Student: One glutamine near the end of the target's last helix draws contacts from both CDR1 and CDR3 of this nanobody. The target is H/ACA ribonucleoprotein complex subunit 2: MTKIKADPDGPEAQADACCGERTYHELLVNLNPIAQPLASRRLTRKLYKCIKKAVKQKQIRRGVKEVQKFINKGEKGIMVLAGDTLPIEVYCHLPVMCEDRNLPYVYIPSKTDLGAAAGSKRPTCVIMVKPHEEYQEAYDECLEEVQALPPPM

The starting nanobody is: QVQLVESGGGLVQAGGSLRLSCAASGYTSDIFIYGWFRQAPGKEREGVAAMSVRRGSTLYADSVKGRFTISRDKGKNTVYLQMDSLKPEDTATYYCAAKGPYRPPGSYEHWGQGTQVTVSS

Folding the sequences together gives this model.
Amino acid sequence: MTKIKADPDGPEAQADACCGERTYHELLVNLNPIAQPLASRRLTRKLYKCIKKAVKQKQIRRGVKEVQKFINKGEKGIMVLAGDTLPIEVYCHLPVMCEDRNLPYVYIPSKTDLGAAAGSKRPTCVIMVKPHEEYQEAYDECLEEVQALPPPM
Amino acid sequence: QVQLVESGGGLVQAGGSLRLSCAASGYTSDIFIYGWFRQAPGKEREGVAAMSVRRGSTLYADSVKGRFTISRDKGKNTVYLQMDSLKPEDTATYYCAAKGPYRPPGSYEHWGQGTQVTVSS
């Protein structure tokens, strides 16, 4: 979504199962008040693909407590939060921690889809994705697009 | 240290065009994103456009989509903002900004001093 025009992802847009443009927009109805910046449909799909690769390499942290521990150790990554998480008190401190530690973060629309990307049958409200040589290009692409997003509010 | 210097601002009539330039110098190898921001008197600073260094991916504020174009000359470390179909509400001080890869959304660490753009009715 960082292009001047809303170009499709080409063949990748056709490869994702039921993540059509209408399905994405229907999920936006359930966003909580702090779910900004929100990843576009295209970036959301890229993030899910990167997460799936990172899971295979055991390079994710899932859940609020594990993500906090990761941040406190000073490690680097991209924080991905599910924007339909309620109540927001469960994770509203995480963006503040990212601001303090200079970490990128982004919301995606569905905790169910985030959980599925991480190989879980349960909804997942937050994941930290680490860089790794096996998927470095996919990670760097996501990082670039997240870093181009406008400030929240 | 990174230094950003804007140029190309000025006074233009509504409907006109301007091209802003941002020359980056110093230690620029860690710059990941270039951005353009603007601030009108009495208003908050807002993001206008952003571009990734490696892939050239762009993002625009809705208020400028289709009218403004961010671009970059790789060889000169220069970032441009082409502003077409200018409106009086585009009047603001325009700032060039740059950031490395591990920053929160919208958080830029390097800023220019700004260049004034005034669009008359």

Tutor: That is the target's Q147, numbering each chain sequentially. CDR2 lies beside the helix's acidic D140, E141 and E144, and a proline-rich tail follows. Every structure and binding effect here is a prediction, with no experiment behind it.

Student: What does S52Y+S57R+R103A+P105R do to the nanobody?

Tutor: S52 hydrogen-bonds to target E144, S57 has no steady partner, R103's backbone bonds to target Q147, and P105 rests on target P37 and Y105. The design scores far below the start. No reliable pose emerges, though tyrosine may be too bulky at 52.

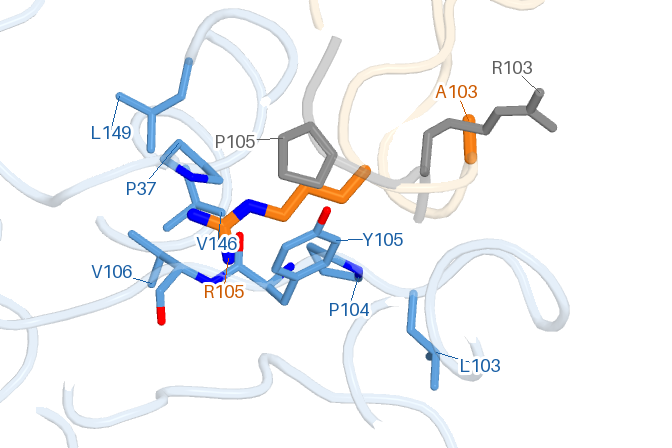
P105R and R103A overlaid on the earlier pose near target P37, Y105 and L149, with old side chains gray, new ones orange and target residues blue. Dashes in these pictures mark polar contacts in a single prediction; the discussion ignores those that don't recur across predictions.

Student: And A50V+T58G+G100R+Y102G?

Tutor: A50 touches target A148, T58 has no regular contact, and G100's backbone bonds to target Q147. Y102 lies against target K76, G77, P104 and L143, hydrogen-bonding to Y139. Predicted binding is greatly reduced, and placement is uncertain. Losing the ring or the glycine's flexibility could explain it.

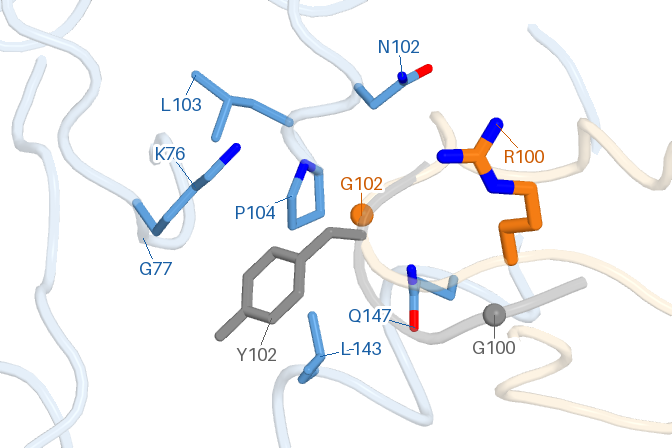
Y102G and G100R near target K76, L143 and Q147.

Student: What about R55F alone, where arginine leans on target E141 and E144?

Tutor: It underperforms in silico, with no dependable pose. Removing a positive charge beside acids may cost something in this setting.

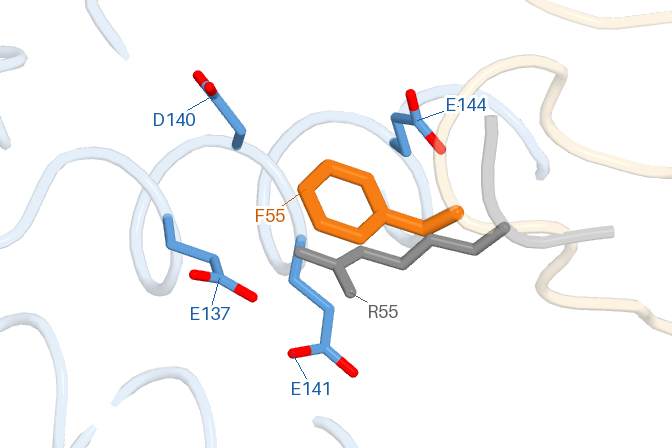
R55F beside target E137, D140, E141 and E144.

Student: K99 lies along target Q147 and hydrogen-bonds to its backbone. How does K99L fare?

Tutor: The modelled interaction gets much weaker, and the pose is unresolved. Leucine's side chain cannot donate that bond, a likely cause.

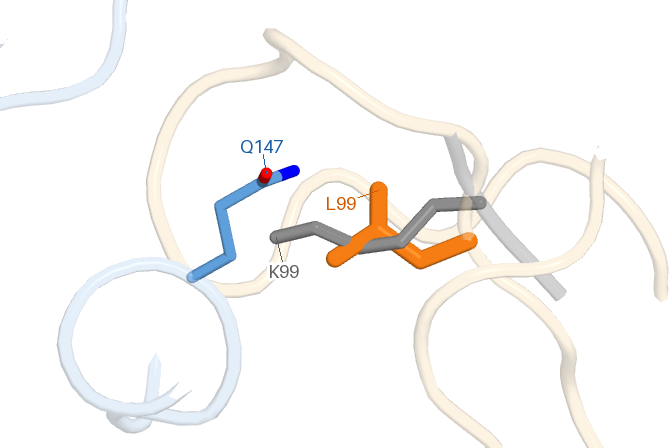
K99L beside target Q147.

Student: And S57T+R103A+P104G+P105Q?

Tutor: Besides the positions we have met, this alters the nanobody's P104, which touches target E99 and N102. It scores far below the start and finds no convincing placement. Removing both prolines may loosen CDR3.

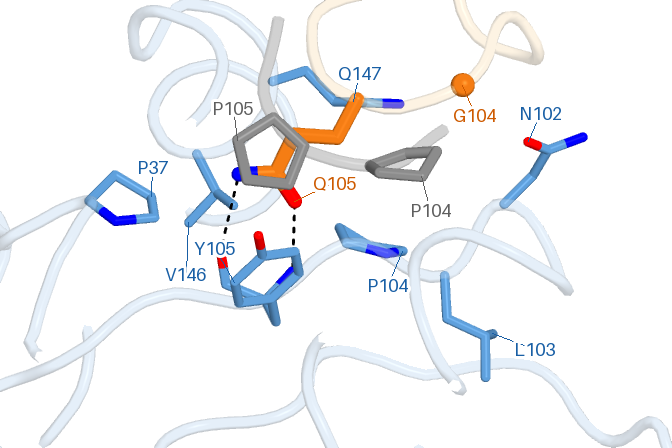
P105Q and P104G near target P37, N102 and Y105.

Student: How about S52R+R55L+T58V+G100S?

Tutor: S52 and R55 both meet target E144, G100 bonds to target Q147, and T58 has no steady partner. The set is predicted to impair binding severely. Without a trustworthy pose, I cannot single out a cause.

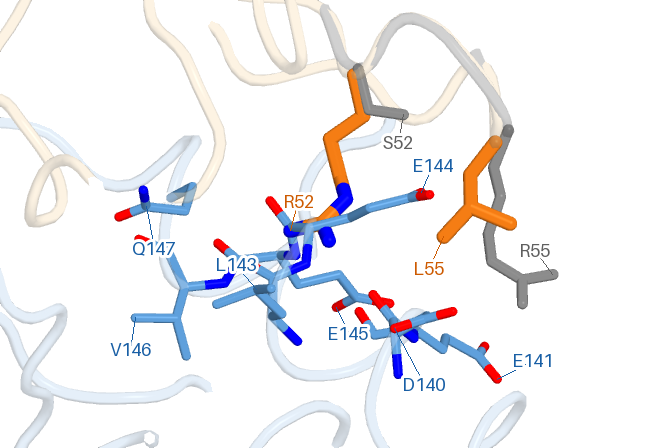
S52R and R55L overlaid on the earlier pose near target E141 and E144.

Student: What happens with I33Q+S57G+R103S+P104G?

Tutor: I33, in CDR1, sits against target Q147 and A148, while 103 and 104 reach target Q147, E99 and N102. This underperforms badly in silico, again without a clear pose. Lost nonpolar packing or looser loops might contribute.

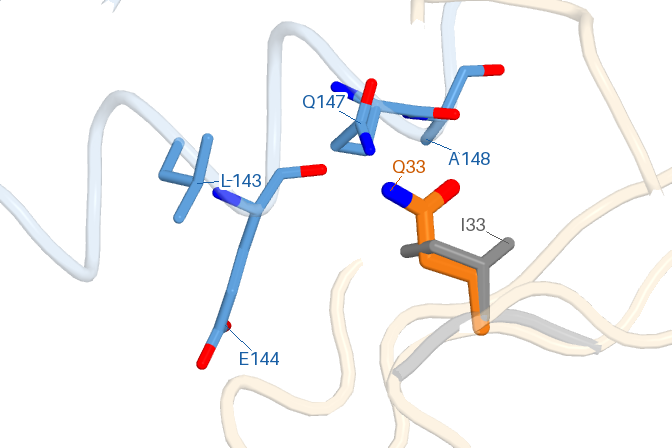
I33Q overlaid on the earlier pose near target Q147 and A148.

Student: S52G+P105R alters the serine bonded to target E144 and the proline on target P37 and Y105. What results?

Tutor: Predicted binding is improved, making this the incumbent, our best so far. R105 keeps target P37, reaches L149 and P150, and hydrogen-bonds to P150's backbone. G52 only grazes target E144, but the backbones of R54 and R55 now bond to it. Glycine may let CDR2 settle around the glutamate while arginine reaches the tail, though their shares are inseparable.

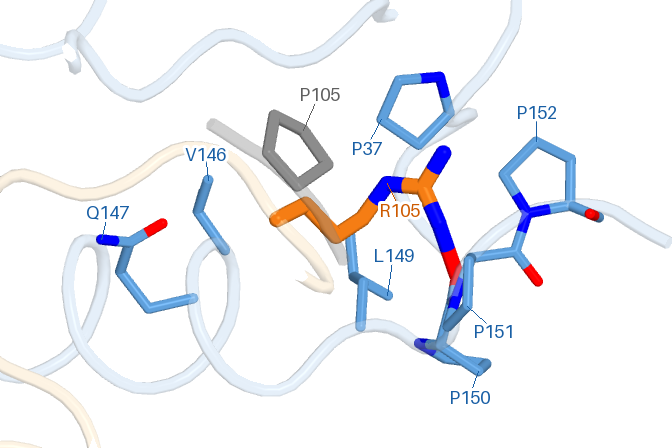
P105R near target P37, L149 and P150.

Student: From there, what of I33Q+S57T+R103S+R105P?

Tutor: Here I33 touches target E144 and Q147, S57 bonds to E144, R103 to Q147, and R105 holds the tail. The design scores below the incumbent. T57 preserves its bonds, Q33 gains bonds to the target's backbone, and S103 adds one to target N102. But P105 gives up target L149 and P150, which may outweigh those gains.

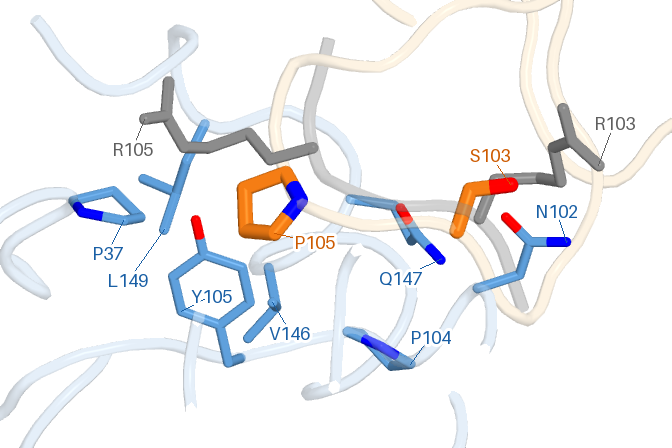
R105P and R103S near target P37, N102 and Q147.

Student: And Y102R+R103I?

Tutor: Y102 contacts target K76, P104, L143 and Y139, and R103 bonds to target Q147. The modelled interaction gets far weaker. The pose shifts, I103 scarcely reaches Q147, and R102 sits near target K76, where like charges probably repel.

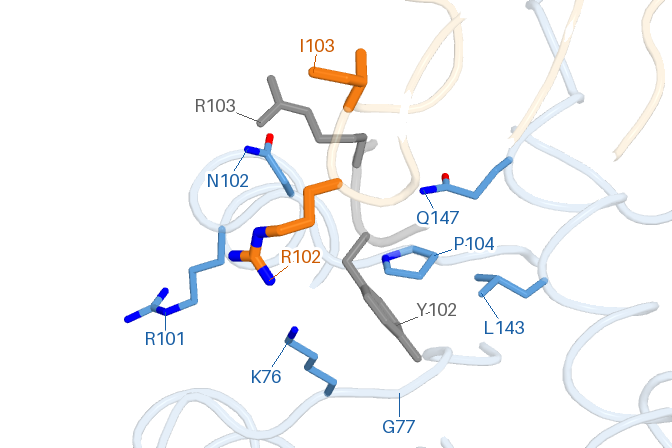
Y102R and R103I near target K76, L143 and Q147.

Student: The nanobody's P104 now rests on target N102. What does P104Y do?

Tutor: Predicted binding is sharply reduced. Y104 touches and hydrogen-bonds to target E99, while R55 loses target E137. These contacts hardly explain so large a drop.

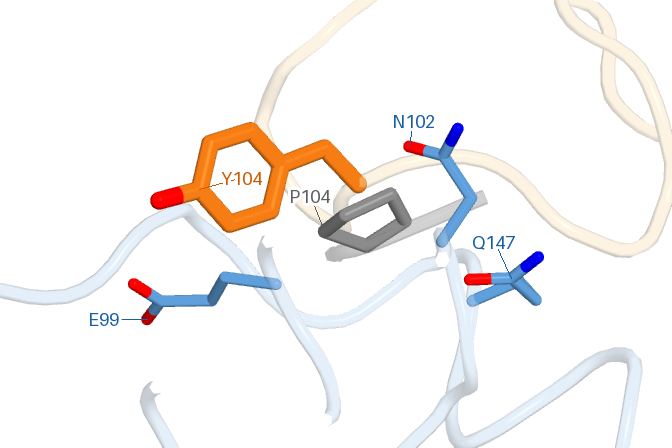
P104Y near target E99 and N102.

Student: What about R55F+L59P+R103G+P104Y?

Tutor: R55 spans target E137, D140, E141 and E144, with a salt bridge to E137. L59 touches target A148, R103 bonds to Q147, and P104 meets N102. The combination outperforms the incumbent in silico and replaces it. F55 covers the same acids without the bridge, P59 keeps A148, Y104 meets E99, and G103 adds a backbone bond to target N102. R55F and P104Y each scored lower alone, so context matters; perhaps glycine lets CDR3 accommodate the tyrosine.

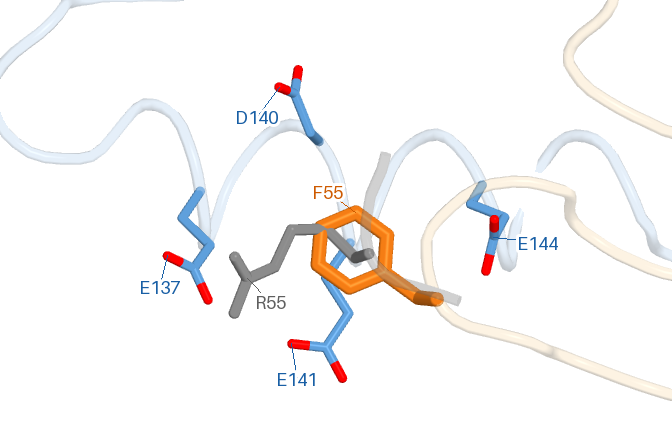
R55F against target E137, D140, E141 and E144.

Student: F55 covers those acids, and S57 bonds to target E144 through backbone and side chain. How does F55R+S57G do?

Tutor: It scores far below the incumbent, with no credible pose. Arginine served at 55 earlier, so I suspect the missing serine hydroxyl, though it is not isolated.

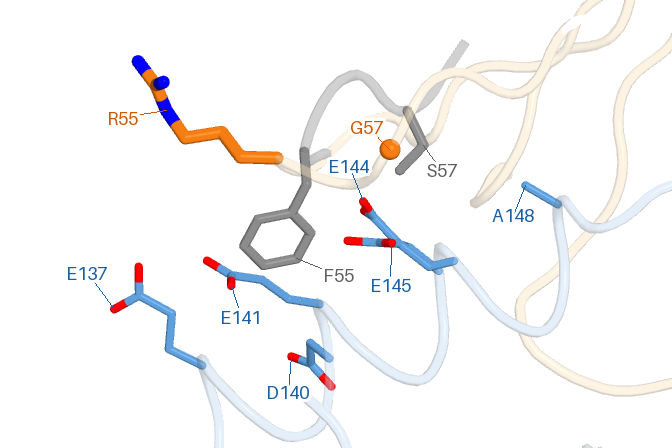
F55R and S57G near target E137, E141 and E144.

Student: And I33Q+G52F+F55R+R105P?

Tutor: I33 contacts target E144, Q147 and A148, G52 skims E144, F55 covers the acids, and R105 stretches from target P37 to P152. This is predicted to impair binding heavily. The pose is uncertain, but crowding at 52 and losing the tail are plausible causes.

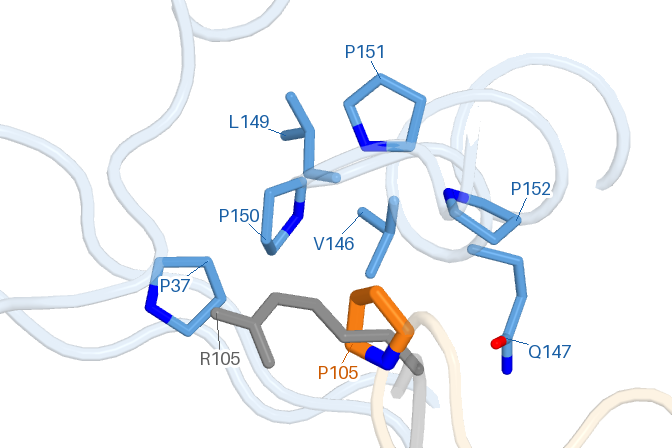
R105P near target P37, L149 and P151.

Student: G106 just brushes target P151. What does G106N change?

Tutor: Predicted binding is essentially unchanged, so G106 stays. N106 lies against target P151 and P152, but G103 loses its bond to target N102, possibly cancelling the gain.

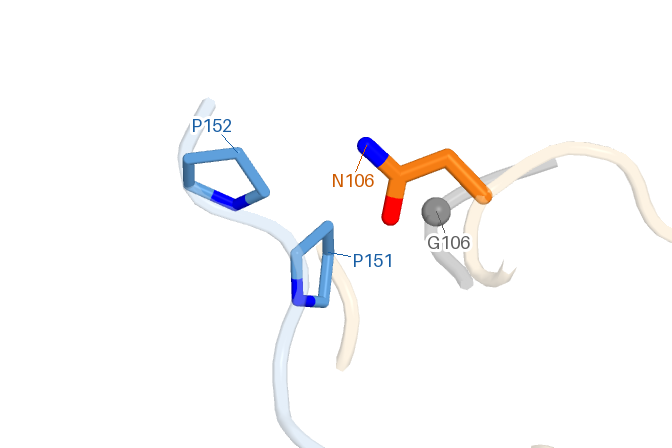
G106N beside target P151 and P152.

Student: A50 hardly reaches target A148 now. What about A50F?

Tutor: The modelled interaction gets stronger, and F50 is kept. Its ring packs against target P150 and P151, probably because aromatic faces suit proline rings. The gain comes despite Y102 losing target P104 and Y139.

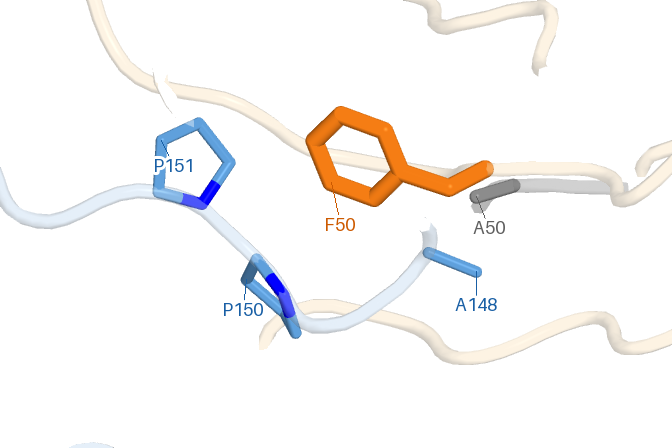
A50F near target A148, P150 and P151.

Student: Which design is best overall?

Tutor: That one, carrying A50F+S52G+R55F+L59P+R103G+P104Y+P105R. It scores far above the start, with a confidently predicted interface: QVQLVESGGGLVQAGGSLRLSCAASGYTSDIFIYGWFRQAPGKEREGVAFMGVRFGSTPYADSVKGRFTISRDKGKNTVYLQMDSLKPEDTATYYCAAKGPYGYRGSYEHWGQGTQVTVSS

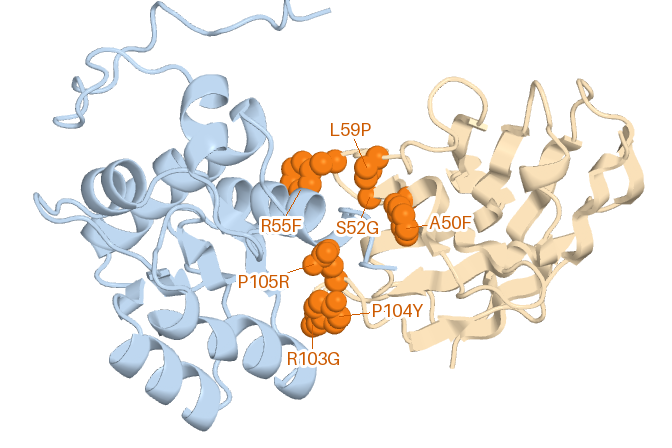
The final complex, with the target pale blue, the nanobody pale orange and changed side chains as orange spheres.

Student: So what does this target want?

Tutor: The predictions favor hydrogen bonds around its E144 and Q147, plus packing on its tail. E144 takes bonds from the CDR2 backbone and S57's hydroxyl, with glycine nearby at 52, while R54 pairs with target D140. Q147 takes CDR3 backbone bonds and packing from F32 and I33. The tail suits an aromatic at nanobody position 50, the best-isolated gain, and a long hydrogen-bond donor such as R105. F55, G103 and Y104 are supported only as a group with P59.

They disfavor leucine in place of K99 and, less certainly because other substitutions came along, bulk at 52, glycine at 57, glutamine at 33, and a positive charge at 102 facing the target's K76.